Designing a nanobody against a DUF4864 domain-containing protein

The target is a DUF4864 domain-containing protein from a Paracoccaceae bacterium: MKTIIFSLFLLIWPTASFASDTDTIEIQETISQQISSFQVDDFEKAFTFASPSIKSMFGNSKNFGKMVRRGFPMVWRTKGVTYLELSILNGDPVQRVMITDINAEIFILNYIMTKTDKGWKIRGVTIDERPST

The starting binder is a nanobody, numbered sequentially along its chain: EVQLVESGGGLVQAGGSLRLFCAASGFTVSNTWMAWLRQAPGKRREWVALIMPGNITVYADSVKDRFTISRDNAKNTVSLQMNSLKPEDTAIYFCARYDGLIILLWGQGTQVTVSS

All structures and binding outcomes here are computed predictions, not measurements.

Problem 1. Does the Y59R mutant show enhanced predicted affinity over its parent, the starting nanobody?

Solution. No, comparable, so the parent stays. In CDR2, Tyr59 only grazes target Asn63 and Lys66. Arg59 hydrogen-bonds to Lys66 through its backbone, which requires no particular side chain.

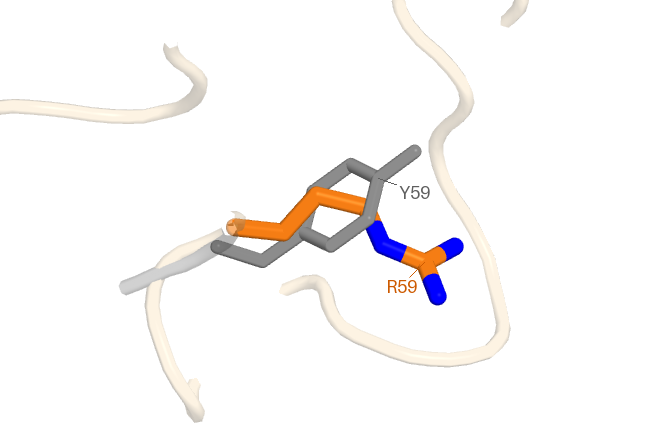
Y59R, with the old side chain gray and the new one orange; target residues, blue in close-ups, are too distant to appear here. Only one of the repeated predictions is pictured each time, with dashes for its possible hydrogen bonds; the description keeps to bonds found in a majority of the models.

Problem 2. With I103F, is predicted binding tightened or loosened?

Solution. Greatly loosened, by the look of it. The parent's Ile103, in CDR3, rests against target Met57, whereas the mutant cannot be placed reliably. An aromatic ring may be too bulky here.

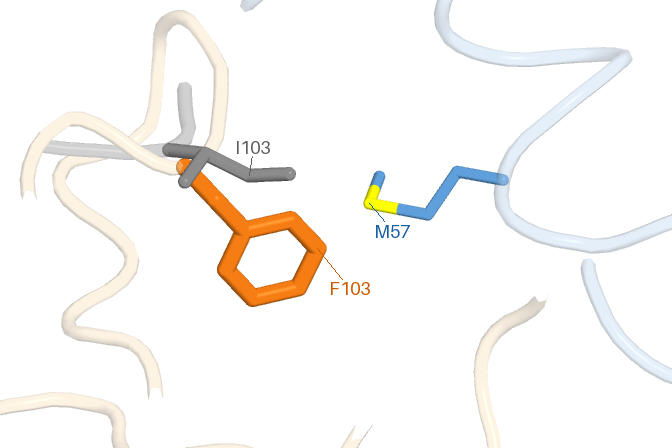
I103F beside target Met57.

Problem 3. Does L50I help or hurt predicted binding?

Solution. Neither. In CDR2, Leu50 brushes target Met67, while Ile50 sits against target Phe58. Trading one hydrophobic contact for another seems to gain nothing, and Leu50 stays.

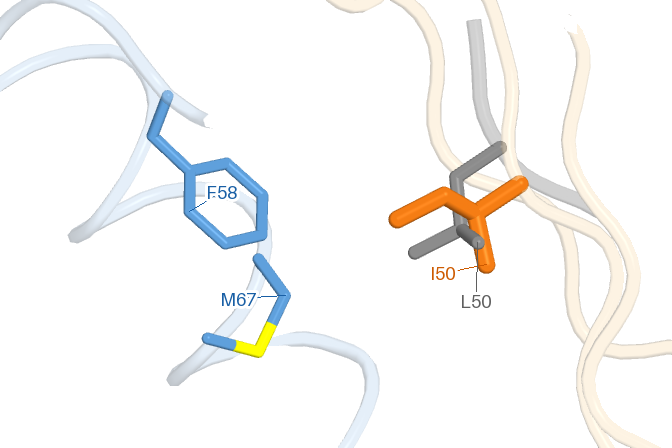
L50I with target Phe58 and Met67.

Problem 4. Is I56E expected to enhance affinity over the parent?

Solution. No, to diminish it. Ile56 in CDR2 lies against target Arg70. Glutamate might seem a natural partner for arginine, but the mutant has no dependable modelled position. Nonpolar contact with Arg70 may matter more than an opposite charge.

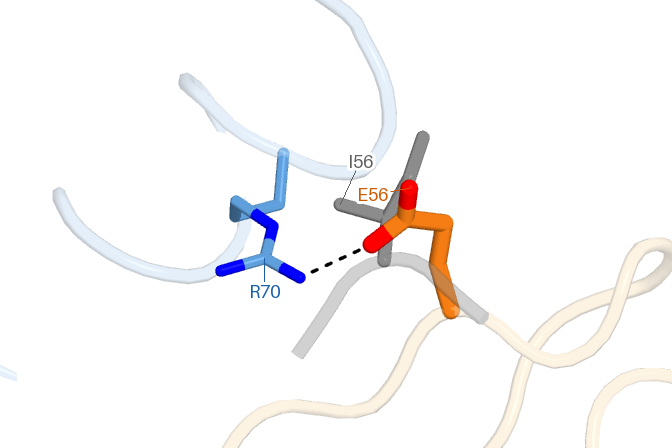
I56E beside target Arg70.

Problem 5. With I56V/V58E/Y59N/G100H, is modelled binding tightened or loosened?

Solution. Loosened, it appears. The parent's Ile56 and Val58 meet target Arg70, Val58 and Tyr59 lie by target Lys66, and Gly100 shares a backbone hydrogen bond with target Val125. The mutant's placement is uncertain, and no single substitution can be blamed.

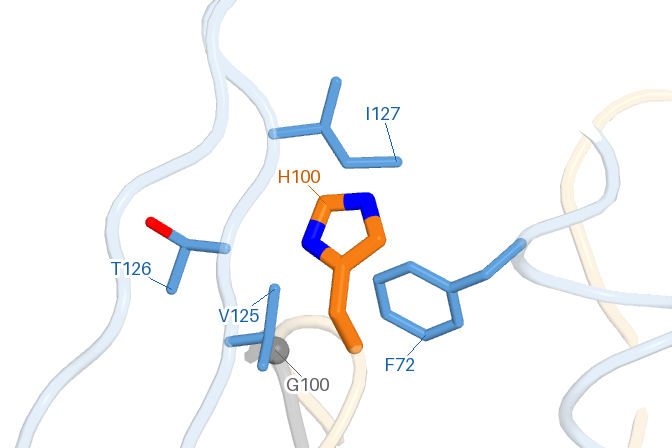
G100H with target Phe72, Val125, Thr126 and Ile127.

Problem 6. Does Y98L help or hurt computed affinity?

Solution. It helps, and this mutant becomes the parent. Both Tyr98 and Leu98 in CDR3 contact target Met57, so the contacts alone do not explain the gain. A smaller, wholly nonpolar side chain may fit the methionine better.

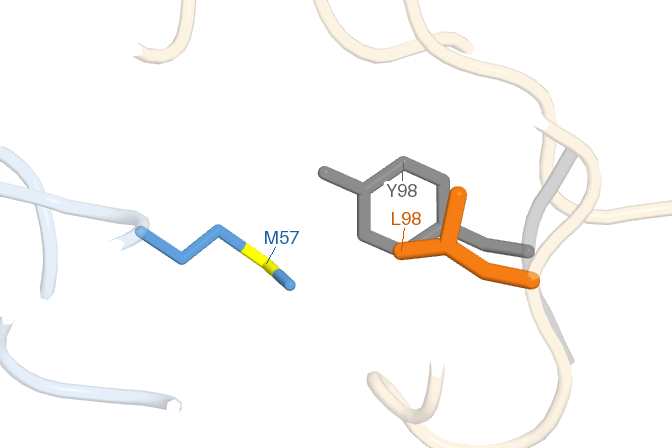
Y98L beside target Met57.

Problem 7. Does S30R/T32R/G54R/I102M show enhanced predicted affinity over the parent?

Solution. No, diminished. The arginines, like the residues they replace, make no lasting contact. In CDR3, Ile102 covers target Ile112, Arg123 and Gly124, while Met102 keeps only Ile112. Binder Asp99 gains contact with target Thr126, but Gly100 loses its backbone bond to target Val125. This suggests a shifted CDR3, though the cause is not isolated.

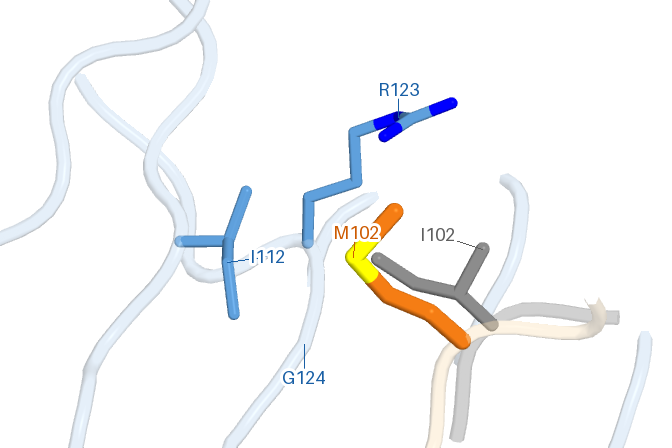
I102M with target Ile112, Arg123 and Gly124.

Problem 8. With V58I/G100L/L101I/I103L, is binding predicted to tighten or loosen?

Solution. To loosen sharply. In the parent, Val58 meets target Lys66 and Arg70, Gly100 bonds to target Val125, Leu101 nestles among target Ile54, Phe58 and Met67, and Ile103 touches target Met57. No trustworthy complex emerges for the mutant. Every new side chain is hydrophobic, so shape probably matters as well.

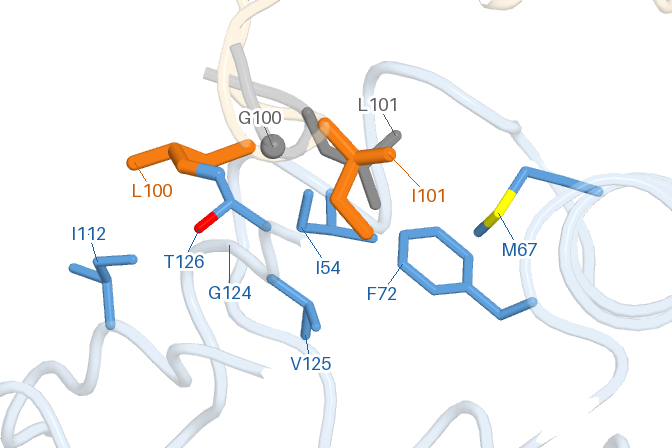
L101I/G100L with target residues including Ile54, Met67, Phe72 and Val125.

Problem 9. Does V29I/W33Y/P53H/G54Y help or hurt predicted binding?

Solution. It helps, and all four substitutions pass into the parent. Pro53 in CDR2 has no stable contact, but His53 hydrogen-bonds to the backbone of target Gly71 and lies against Gly71, Phe72 and Ile127. Binder position 29 stays out of contact, Tyr33 touches Phe72 less than Trp33 does, and Tyr54 just reaches target Arg130.

Elsewhere, the backbone of binder Tyr59 gains a bond to target Lys66, while binder Met52 and Leu101 release target Arg70 and Phe58, respectively. His53 is a plausible contributor, but this mutant alone cannot assign credit.

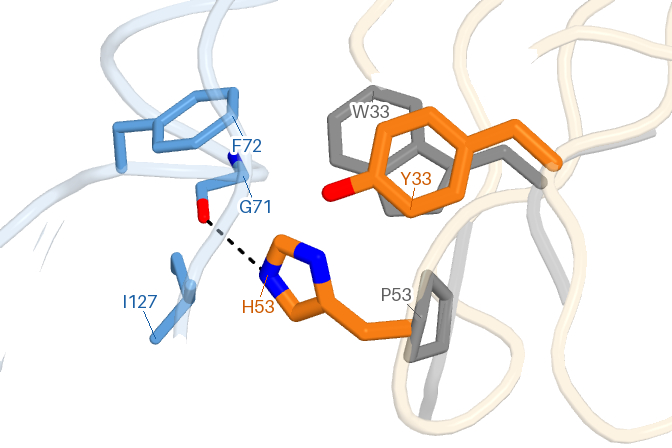
P53H/W33Y with target Gly71, Phe72 and Ile127.

Problem 10. Does Y59K show enhanced computed affinity over the parent?

Solution. No, comparable, and Tyr59 stays. Lys59 keeps the backbone bond to target Lys66. Binder Asp61 gains contact with target Lys62, while His53 slips off target Phe72 and Ile127. Again, the side chain at 59 seems to matter little.

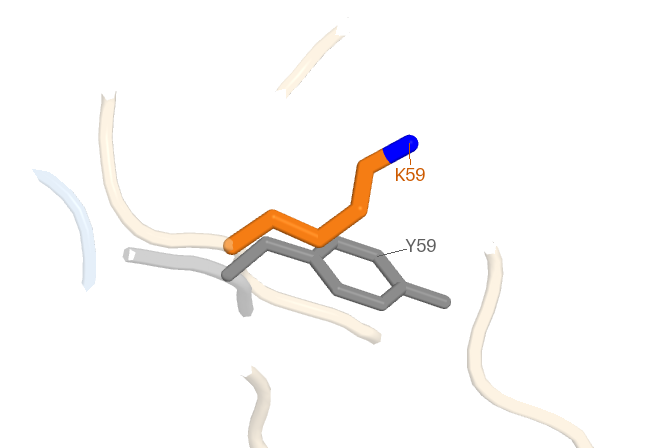
Y59K, with no target residue near enough to draw.

Problem 11. With H53P, is predicted binding tightened or loosened?

Solution. Loosened, by the look of it. Restoring proline removes the hydrogen bond to target Gly71 and the contacts with Gly71, Phe72 and Ile127. Binder Tyr59 also loses its bond to target Lys66. This reversal isolates the value of His53, probably because its ring offers both a flat surface and a hydrogen-bond donor.

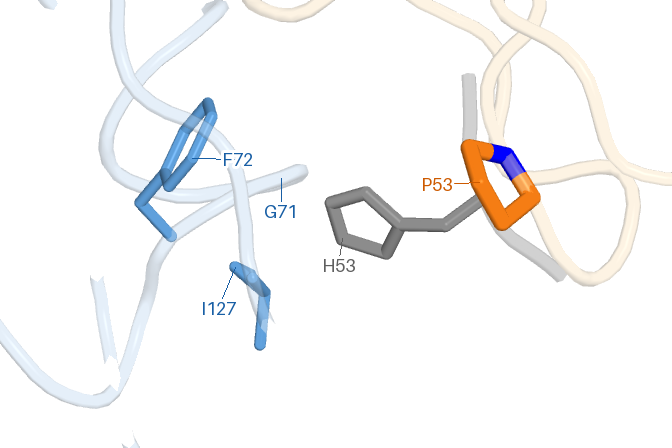
H53P with target Gly71, Phe72 and Ile127.

Problem 12. Does V58P help or hurt modelled binding?

Solution. It helps, giving a new parent. Val58 in CDR2 contacts target Lys66, Met67 and Arg70, and Pro58 keeps the latter two. Binder Met52 gains target Phe72, and binder Asp61 gains contact with target Lys62 and a backbone bond to target Asn63. Binder Thr57 and Tyr59 lose their backbone bonds to Arg70 and Lys66. Proline's rigid ring may settle this segment into a better overall fit.

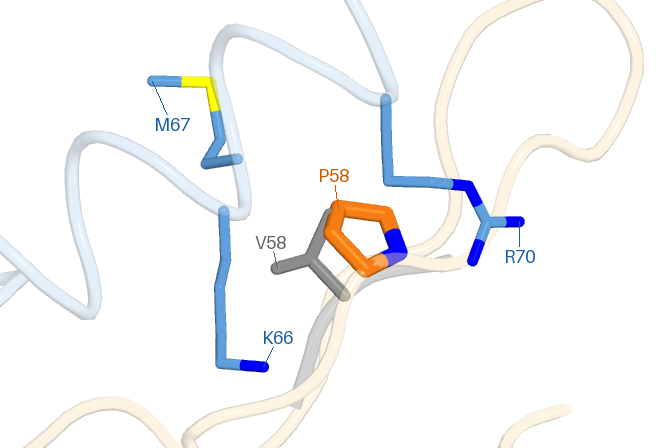
V58P with target Lys66, Met67 and Arg70.

Problem 13. Is L98F expected to enhance affinity over the parent?

Solution. No, to diminish it greatly. Phe98 contacts target Met57, as Leu98 does. Binder Leu101 gains target Ile54, but Asp61 loses its packing against target Lys62 and its bond to target Asn63. Leucine outperforms both tyrosine and phenylalanine here, suggesting that aromatic bulk is the obstacle.

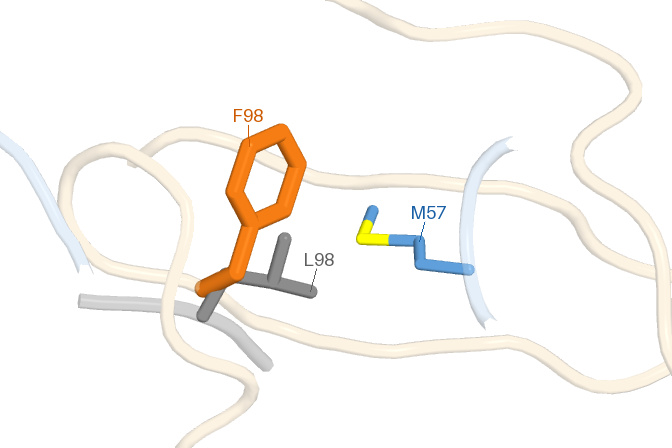
L98F beside target Met57.

Problem 14. With Y54G, is computed binding tightened or loosened?

Solution. Seemingly neither. Binder Tyr54 only skims target Arg130, and Gly54 makes no persistent contact. The tyrosine stays in the parent, though it appears dispensable.

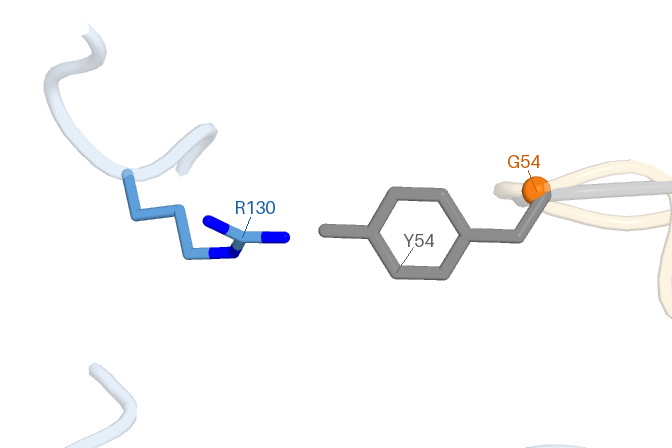
Y54G beside target Arg130.

Problem 15. Does M52F/H53D/L101G/I103L help or hurt predicted binding?

Solution. It hurts badly. The parent's Met52 and His53 cover target Gly71 and Phe72, while its Leu101 and Ile103 meet target Met67 and Met57, respectively. The mutant has no reliable placement. Losing the histidine ring and the leucine side chain could both be costly, but their effects cannot be separated from the rest.

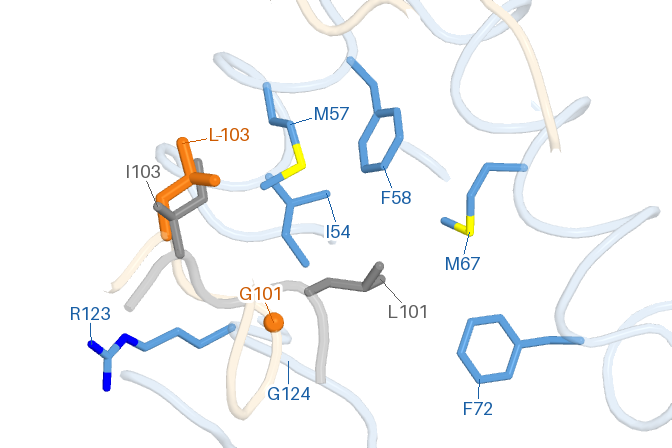
L101G/I103L laid onto the parent's pose, with target residues including Ile54, Met57, Phe58 and Met67.

Problem 16. Does Y33T/Y59L/L101Y/I102S show enhanced predicted affinity over the parent?

Solution. No, much diminished. The parent's Tyr33 and Tyr59 lightly touch target Phe72 and Lys66. Its Leu101 meets target Met67, and its Ile102 covers target Ile112, Arg123 and Gly124. How the mutant would sit is unclear. A bulky ring at 101 and a small polar residue at 102 may spoil the fit, though neither is tested alone.

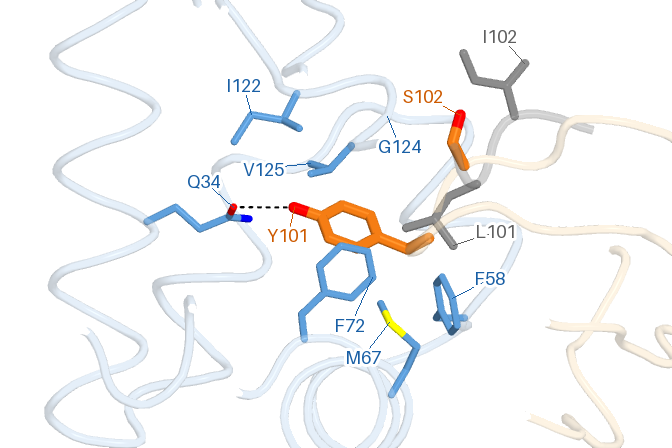
L101Y/I102S with target residues including Phe58, Met67, Phe72 and Gly124.

The best design carries V29I/W33Y/P53H/G54Y/V58P/Y98L, has a confidently modelled interface, and is predicted to bind far better than the starting nanobody: EVQLVESGGGLVQAGGSLRLFCAASGFTISNTYMAWLRQAPGKRREWVALIMHYNITPYADSVKDRFTISRDNAKNTVSLQMNSLKPEDTAIYFCARLDGLIILLWGQGTQVTVSS

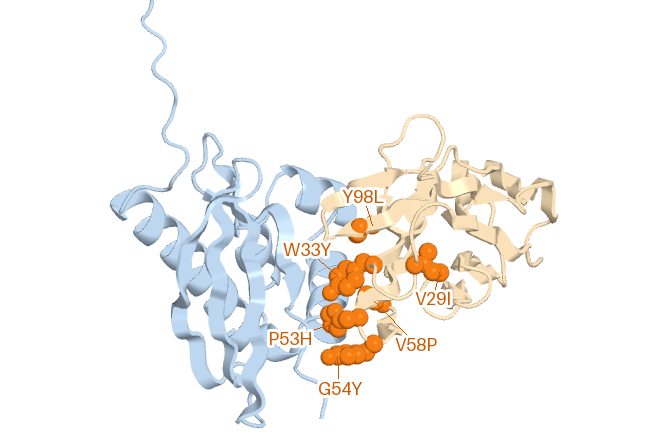
The final complex, with the target pale blue, the binder pale orange and side chains that differ from the start as orange spheres.

Against this target, the predictions favor aliphatic side chains in CDR3. The clearest cases are Leu98 and Ile103, both against target Met57. They also favor keeping Leu101 on target Met67, Ile102 on target Ile112, Arg123 and Gly124, and Gly100 bonded to the backbone of target Val125, although these three are changed only in combinations.

In CDR2, the predictions favor a hydrogen-bonding ring, His53, beside Met52 at the target's Gly71 and Phe72. They also favor nonpolar Ile56 on target Arg70 and rigid Pro58 on target Met67 and Arg70. The framework supplies contacts that no substitution tests: Trp47 lies against target Met57, Phe58 and Asn63, Arg44 bonds to the backbone of target Gly59, and acidic Asp61 forms salt bridges with target Lys62 and Lys66.

Binder positions 50, 54 and 59 tolerate the single substitutions tried. The predictions argue against aromatic rings at 98 or 103, glutamate at 56, proline at 53, and combined substitutions that disturb positions 100 to 103.